Side-chain choices in a minibinder for hydrogenase maturation protease

The site on this hydrogenase maturation protease poses a problem of mixed chemistry. Its mostly helical surface carries aromatic and aliphatic side chains alongside acids and lysines. A binder has to shield the oily groups from water while leaving the charged ones either solvated or suitably paired.

The target sequence is MGLSTKRILVFGNPLVKEDSLPPKLLPKLRKEFPELEFVEFDAAENLESEGEELAIIDSVKGIERVRIIESIDSLYESKRYSMHDFDLAITLKLLKKMSLVKRVRIFGVPAEYDEGRAFAELKALIKASLF

The starting binder, a helical miniprotein of 68 residues, is PPLSPKLEEKGLEELIAFIKEFDATGKSGPDDDIAKFEEFIRILERYPGSPHFDKIINLSRRLIKRQQ

Structure prediction before any mutation:
Amino acid sequence: MGLSTKRILVFGNPLVKEDSLPPKLLPKLRKEFPELEFVEFDAAENLESEGEELAIIDSVKGIERVRIIESIDSLYESKRYSMHDFDLAITLKLLKKMSLVKRVRIFGVPAEYDEGRAFAELKALIKASLF
Amino acid sequence: PPLSPKLEEKGLEELIAFIKEFDATGKSGPDDDIAKFEEFIRILERYPGSPHFDKIINLSRRLIKRQQ
Repeated sequence: MGLSTKRILVFGNPLVKEDSLPPKLLPKLRKEFPELEFVEFDAAENLESEGEELAIIDSVKGIERVRIIESIDSLYESKRYSMHDFDLAITLKLLKKMSLVKRVRIFGVPAEYDEGRAFAELKALIKASLF
Repeated sequence: PPLSPKLEEKGLEELIAFIKEFDATGKSGPDDDIAKFEEFIRILERYPGSPHFDKIINLSRRLIKRQQ
């Protein structure tokens, strides 16, 4: 139900428009939640070394609001998914299958979305997860 | 040379179709996991030039090693 880790992995590439929103939110997130460590994660190459409990902020195509992604499979079952969504989803499925990851919490941010709304909605979800 | 977006989408669709078919079999266990990872590699190697596919291939290879 709540976050089991104080470390939140923030995925995104500021050079790719549909993947740029989460990195842009970092200054505000760090100021709002000084007790959390927001880590820019510019590649998913070594997710297996981040522990069994993962908390992730990522751009997700095909969602209309910031939300917690409940099913990894939903990242690629929509015709609107991106290659980024697929890459992360497959990586997480493999790591869970091998018991290298046990719990994952994904805060999905719409790929094209107002920055102020994204921050406000993400803030509310993170606050709700701190319990 | 970079893989075209259309070919990348095709490789993606092939992998998703395989995942759905494999999951429907209900097969599990170390040998089934290895077979699944080997098929991931085989499918995606037909579509060279995608950094996303290369990441999945490399991860699949590492996970096969862990099982052996």

All structures and outcomes here come from computation, with effects judged by interface scores and none measured in an experiment. Each variant is made from, and compared with, the best design so far, called the reference. Substitutions are always in the binder, and the target's residues are marked as such.

What happens when the starting design takes L12F/D23Q, both in helix 1?

Result: The modelled interface deteriorates, and the variant cannot be placed reliably on the target. In the reference, L12 lies against target Y81, M83 and F86, while D23 just grazes target K93. Phenylalanine may be too bulky for the first of these sites, but the two substitutions cannot be judged separately. Neither is kept.

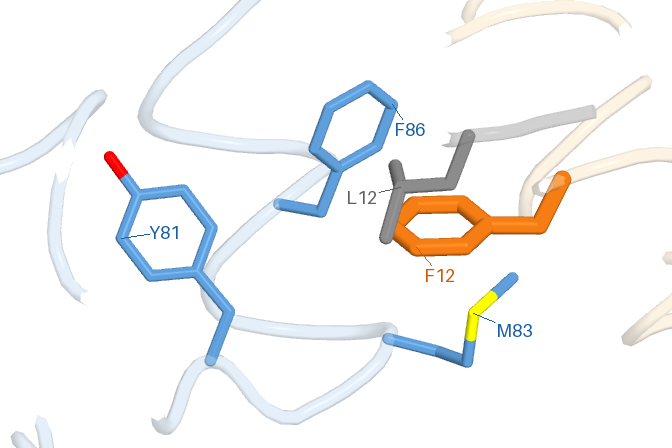
L12F beside target Y81, M83 and F86, with the old side chain gray, the new one orange and the target's residues blue. Each close-up shows one of several predicted models, with close polar atoms joined by dashes; the text goes by what most predictions agree on, which may be fewer bonds.

How does R66V, in helix 3, compare with the reference?

Result: Predicted binding is essentially unchanged, and the reference stays. Arginine rests on target L100, whereas valine only brushes target M98. Neither the charge nor the length of this arginine appears to matter much.

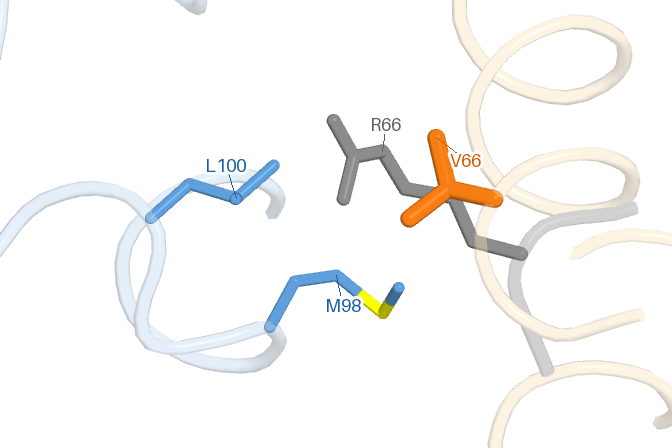
R66V with target M98 and L100.

What does R62Y do, one turn earlier in the same helix?

Result: It is predicted to weaken binding. R62 forms a salt bridge with target E48, which a neutral tyrosine cannot reproduce. Losing that charge pair is a plausible cause, although the model gives no dependable placement in which to examine the tyrosine.

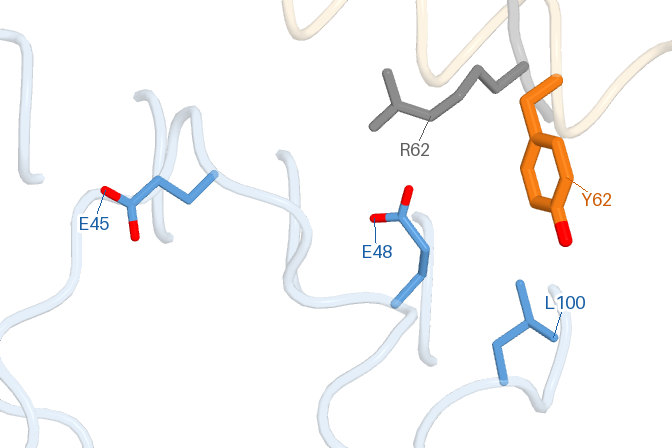
R62Y near target E45, E48 and L100.

How does the design respond to a small polar residue in helix 3, with L63S?

Result: This variant is expected to be a weaker binder, and its position on the target is uncertain. L63 sits against target L94 and M98. Serine probably covers too little of that nonpolar surface, and its hydroxyl is costly to bury without a partner.

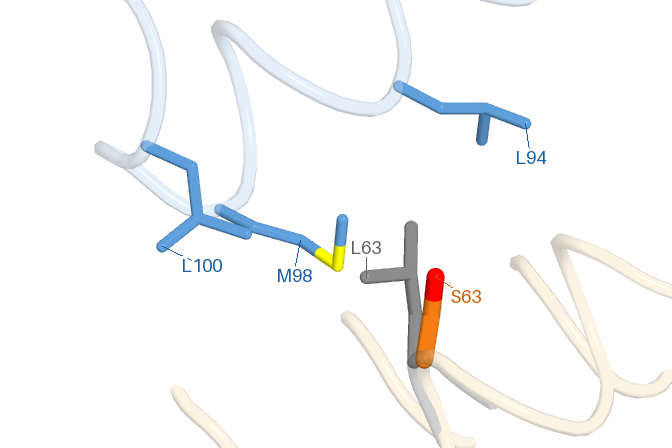
L63S facing target L94, M98 and L100.

What follows from K36M, in helix 2?

Result: The modelled interface improves greatly, and this variant becomes the reference. K36 has no consistent partner, but methionine lies against target K97. Helix 1 also gains contacts: I19 meets target K93, F22 meets target K97, and D23 forms a salt bridge with target K93. A likely explanation is that methionine removes a positive charge near the target's lysines while supplying a flexible surface that suits a lysine's hydrocarbon stem.

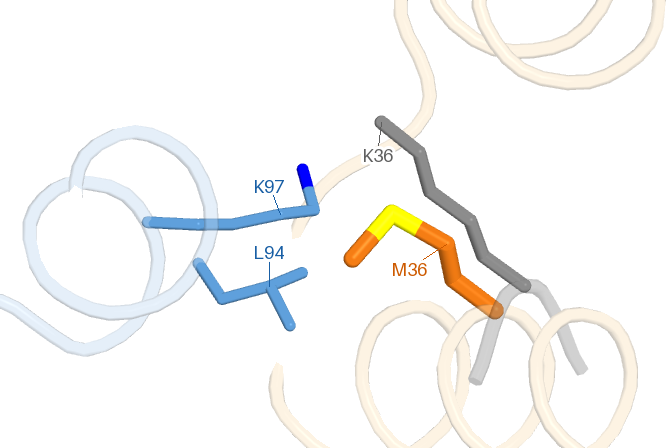
K36M beside target L94 and K97.

With M36 in place, what is the effect of L63Y in helix 3?

Result: The substitution is predicted to impair binding. Tyrosine keeps the contact with target M98 but loses target L94. Binder F37 moves from target M98 to K97, and binder I19 and F22 lose their contacts with the target's lysines. Since serine also fares poorly, position 63 seems to need a nonpolar side chain of about leucine's size.

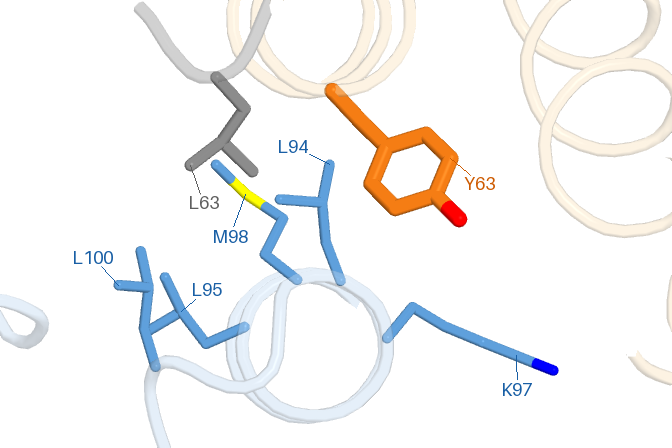
L63Y among target L94, L95, K97, M98 and L100.

Does exchanging an acid for an aromatic ring in helix 1, with E8F, change the prediction?

Result: The variant is inferior by the score. Both side chains touch target M83, but with phenylalanine present, binder L12 no longer does. The ring may simply displace a neighbour, so a more hydrophobic residue need not give better packing overall.

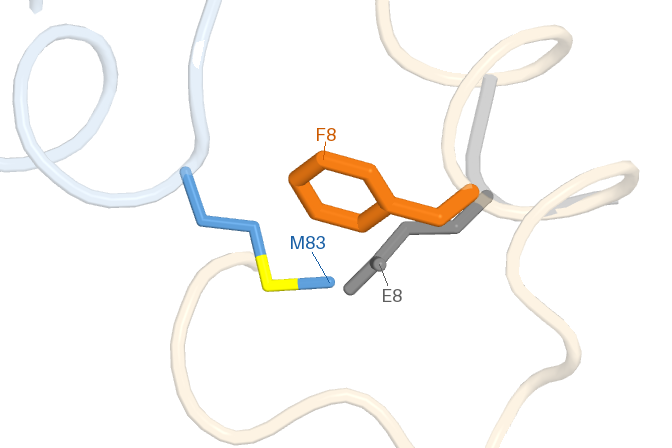
E8F next to target M83.

What does the same ring do in helix 3, as K55F?

Result: The modelled interface deteriorates. In the reference, K55 touches target A43 and D87 and donates a hydrogen bond to the backbone of that alanine. Phenylalanine contacts target A43, A44 and D87 but has no donor to offer them. The extra packing, even with a new backbone hydrogen bond from binder K27 to target K97, apparently fails to compensate.

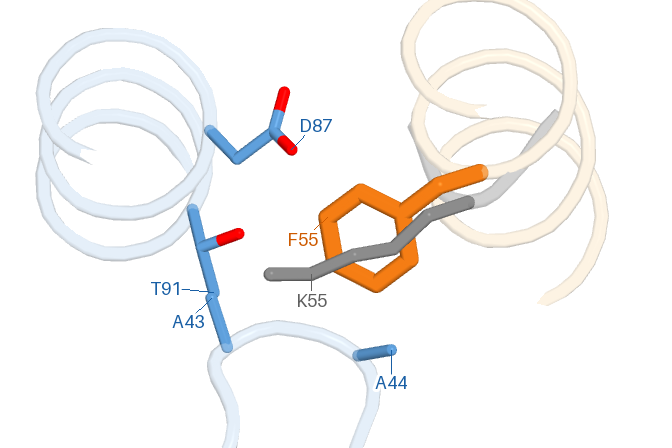
K55F with target A43, A44, D87 and T91.

How does F22E, which puts an acid into helix 1, fare?

Result: It is about level by the score and is not carried forward. Glutamate gives up the ring's contact with target K97 and finds no lasting partner. Binder I19 also leaves target K93, while the backbone of binder K27 gains a hydrogen bond to target K97. Either these changes offset one another or the lost contacts contribute little.

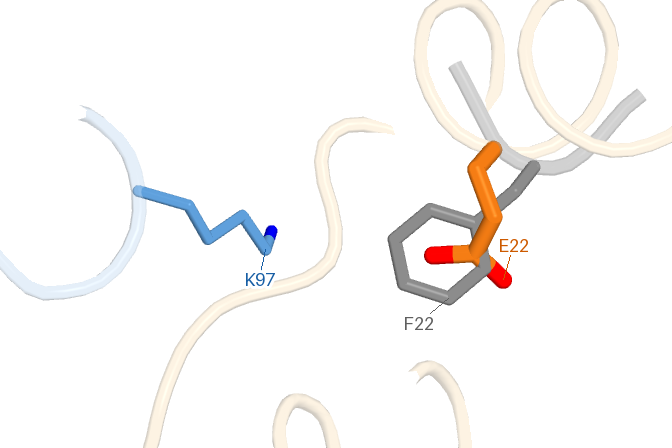
F22E near target K97.

What is expected of E8R/R62N, which alters charges in helices 1 and 3?

Result: A much weaker binder is expected. R8 forms a salt bridge with target D87, in place of glutamate's contact with target M83, and N62 loses the bridge to target E48. The binder shifts, with its K55 now pairing with target E48, L12 leaving target Y81, and F22 and D33 no longer lying against target K97. The new charge pairs seem not to repay this disruption, though neither substitution can be blamed alone.

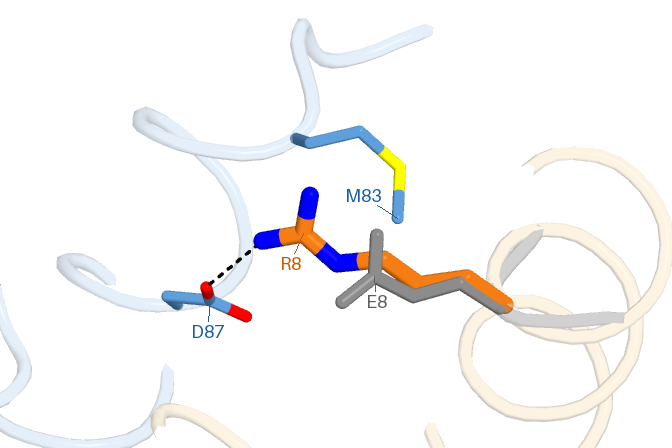
E8R with target M83 and D87, the old binder superimposed on the new pose.

What happens when D33G removes a side chain from helix 2?

Result: Binding is predicted to weaken. D33 both lies against target K97 and pairs with its charge, whereas glycine hardly reaches it. The lost salt bridge is the likely cause, and glycine's flexibility may also unsettle the helix.

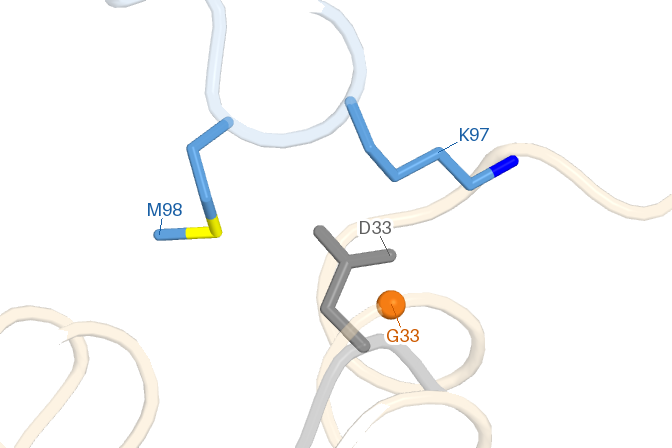
D33G beside target K97 and M98.

And what of a neutral amide at that position, D33Q?

Result: This variant is also inferior by the score. Glutamine hydrogen-bonds to the backbone of target K97, and binder D23 picks up a salt bridge to that lysine. Together with the glycine variant, this suggests that a charge pair made from position 33 is worth more than these replacements.

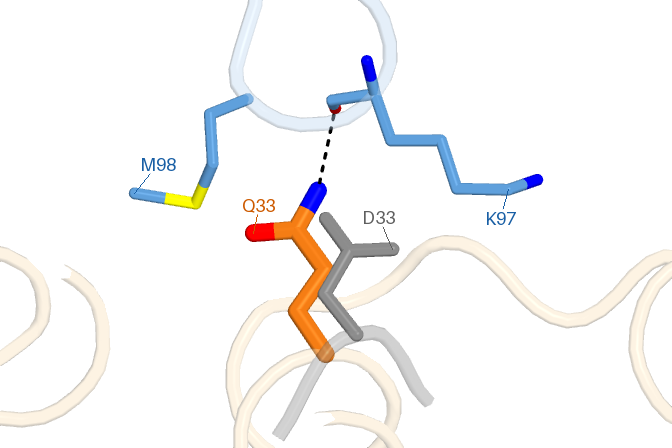
D33Q beside target K97 and M98.

How does a change of ring in helix 3, H52Y, affect the design?

Result: It is predicted to impair binding. Both rings contact target M83 and D87, but only histidine hydrogen-bonds to the aspartate. Tyrosine carries its donor farther from the backbone, presumably out of position for that bond.

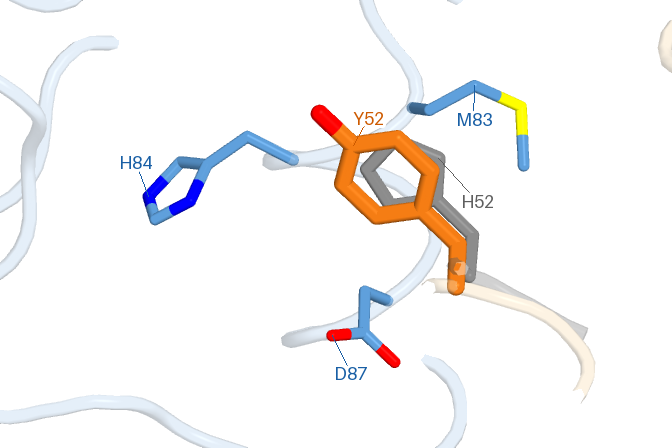
H52Y with target M83, H84 and D87.

What comes of H52G/K55R, on neighbouring turns of helix 3?

Result: The modelled interface deteriorates. R55 lies against target A43 and A44 and forms a salt bridge with target D87, but lacks lysine's hydrogen bond to the target backbone. G52 keeps only faint contact with target M83 and D87, and binder L12 loses target Y81. Removal of the histidine could account for the outcome, in line with H52Y, but arginine's own effect is unknown.

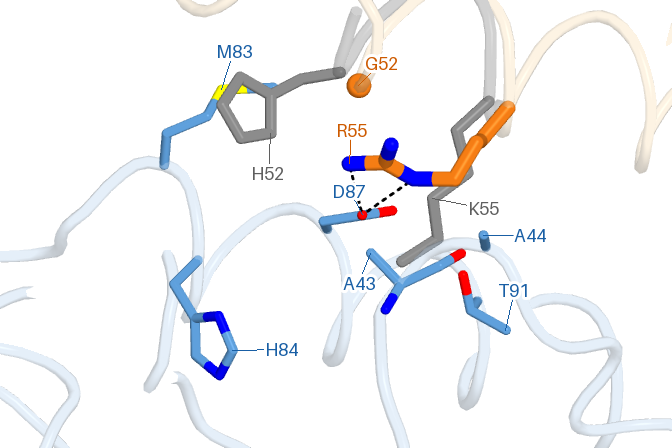
H52G/K55R among target A43, A44, M83, H84, D87 and T91.

What does D23W do in helix 1?

Result: It is predicted to weaken binding sharply. D23 forms a salt bridge with target K93, although it also sits near the like charge of target D73. Tryptophan removes both interactions and leans on target K93. Binder I19 moves from that lysine to target I90, and binder F22 and D33 lose their packing against target K97. The lost bridge and the disturbed neighbours probably outweigh any relief of repulsion.

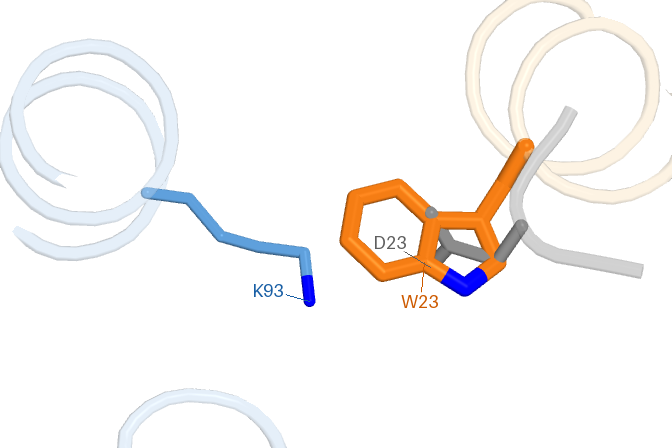
D23W next to target K93.

How does K55N/Q67L, with both substitutions in helix 3, compare?

Result: The pair is predicted to strengthen binding and joins K36M in the reference. N55 trades the hydrogen bond to target A43 for one to target D87 and touches target A44. L67 meets target M98 as glutamine does, but with a wholly nonpolar side chain. Elsewhere, binder F22 leaves target K97 and binder D23 is no longer close to target D73. Both substitutions make chemical sense, and no variant shows which supplies the gain.

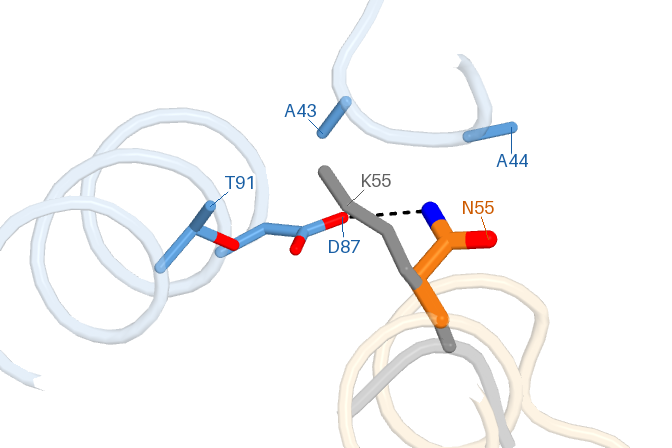
K55N with target A43, A44, D87 and T91.

On this reference, what is the effect of shortening a helix 1 side chain with L12A?

Result: The variant is superior by the score and becomes the reference. Alanine still contacts target Y81, M83 and F86. Binder E13 gains a hydrogen bond to target Y81, I16 settles against the same ring, and L15 reaches target I90, although F53 loses target M83. The smaller residue probably lets helix 1 sit closer. That reading fits the earlier variant containing L12F, though its second substitution clouds the comparison.

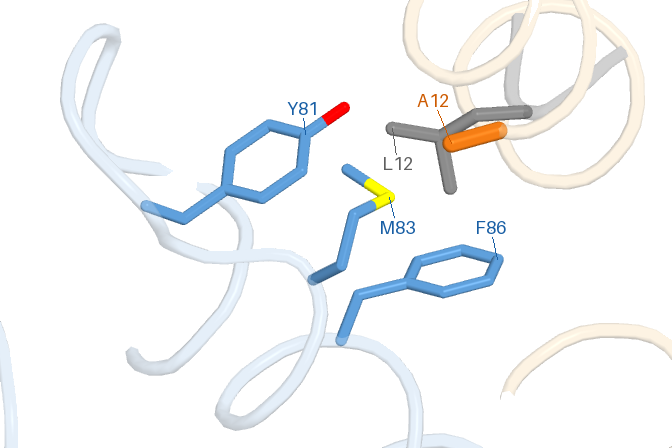
L12A facing target Y81, M83 and F86.

What happens when H52N/F53N replaces two adjacent rings in helix 3?

Result: The variant is expected to be a weaker binder. N52 touches target D87 without histidine's hydrogen bond and loses target M83 and H84. N53 makes no stable contact, whereas phenylalanine rests on target F86. The bond from binder E13 to target Y81 also disappears. Either substitution, or both, could be responsible.

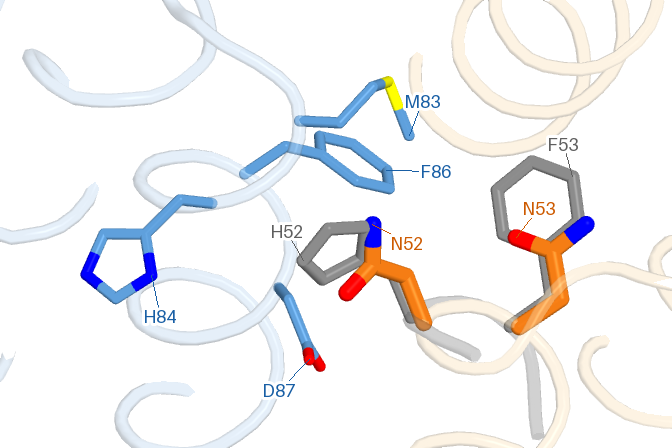
H52N/F53N with target M83, H84, F86 and D87.

How does I16V/F40W fare, with a smaller residue in helix 1 and a larger one in helix 2?

Result: The modelled interface deteriorates. V16 keeps target Y76 and F86 but loses target Y81, while W40 touches target I90 and L94 just as phenylalanine does. Binder E13, L15 and R66 lose their respective contacts with target Y81, I90 and M98. Valine may be too short, or tryptophan may push the surfaces apart, and this variant cannot distinguish the two.

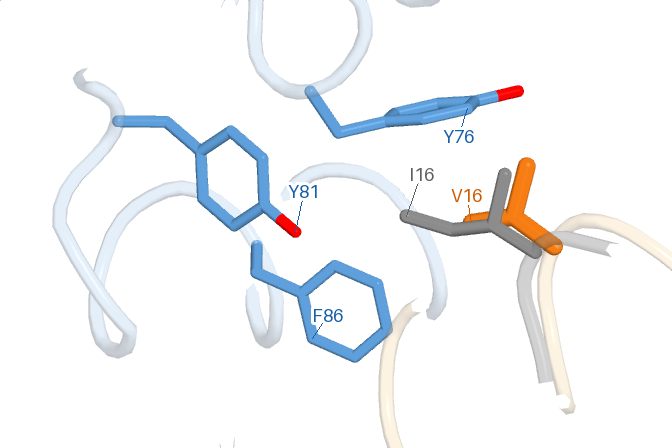
I16V beside target Y76, Y81 and F86.

The best design overall carries L12A/K36M/K55N/Q67L. It is far superior to the start by the score, and its interface is predicted with confidence. Its sequence is PPLSPKLEEKGAEELIAFIKEFDATGKSGPDDDIAMFEEFIRILERYPGSPHFDNIINLSRRLIKRLQ

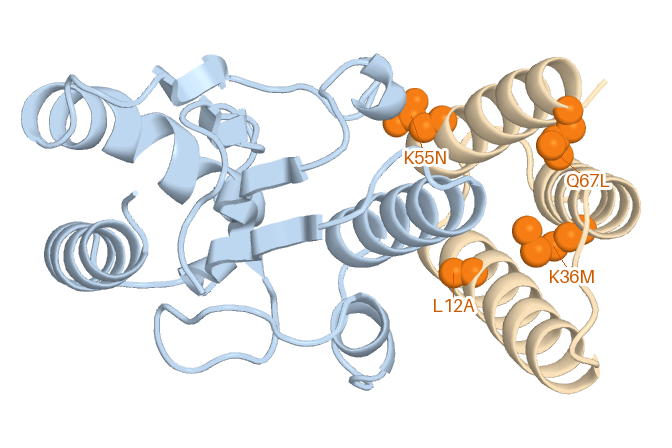
The whole final complex, with the target pale blue, the binder pale orange and the side chains that differ from the start as orange spheres.

For this target, the predictions favor a nonpolar centre built from side chains of fitting size. Binder A12, L15, I16, F53 and I56 cover the region around target Y81, M83, F86 and I90, with a small residue preferred at position 12. Binder F37, F40, L59, L63 and L67 cover target L94 and M98, with leucine preferred to serine or tyrosine at 63. Several of these positions are never varied alone, so their roles rest mainly on modelled contacts. The clearest gain comes from methionine in place of lysine at 36, against target K97.

Around that centre, the predictions favor a partner for each of the main charges: aspartate at 33 for target K97, aspartate at 23 near target K93, arginine at 62 for target E48, and hydrogen-bond donors, H52 and probably N55, for target D87. Positions 22 and 66 tolerate the substitutions tried. The predictions argue against a positive charge at 36, against stripping away the polar partners, and against introducing large aromatic rings at 8, 23, 55, 62 or 63.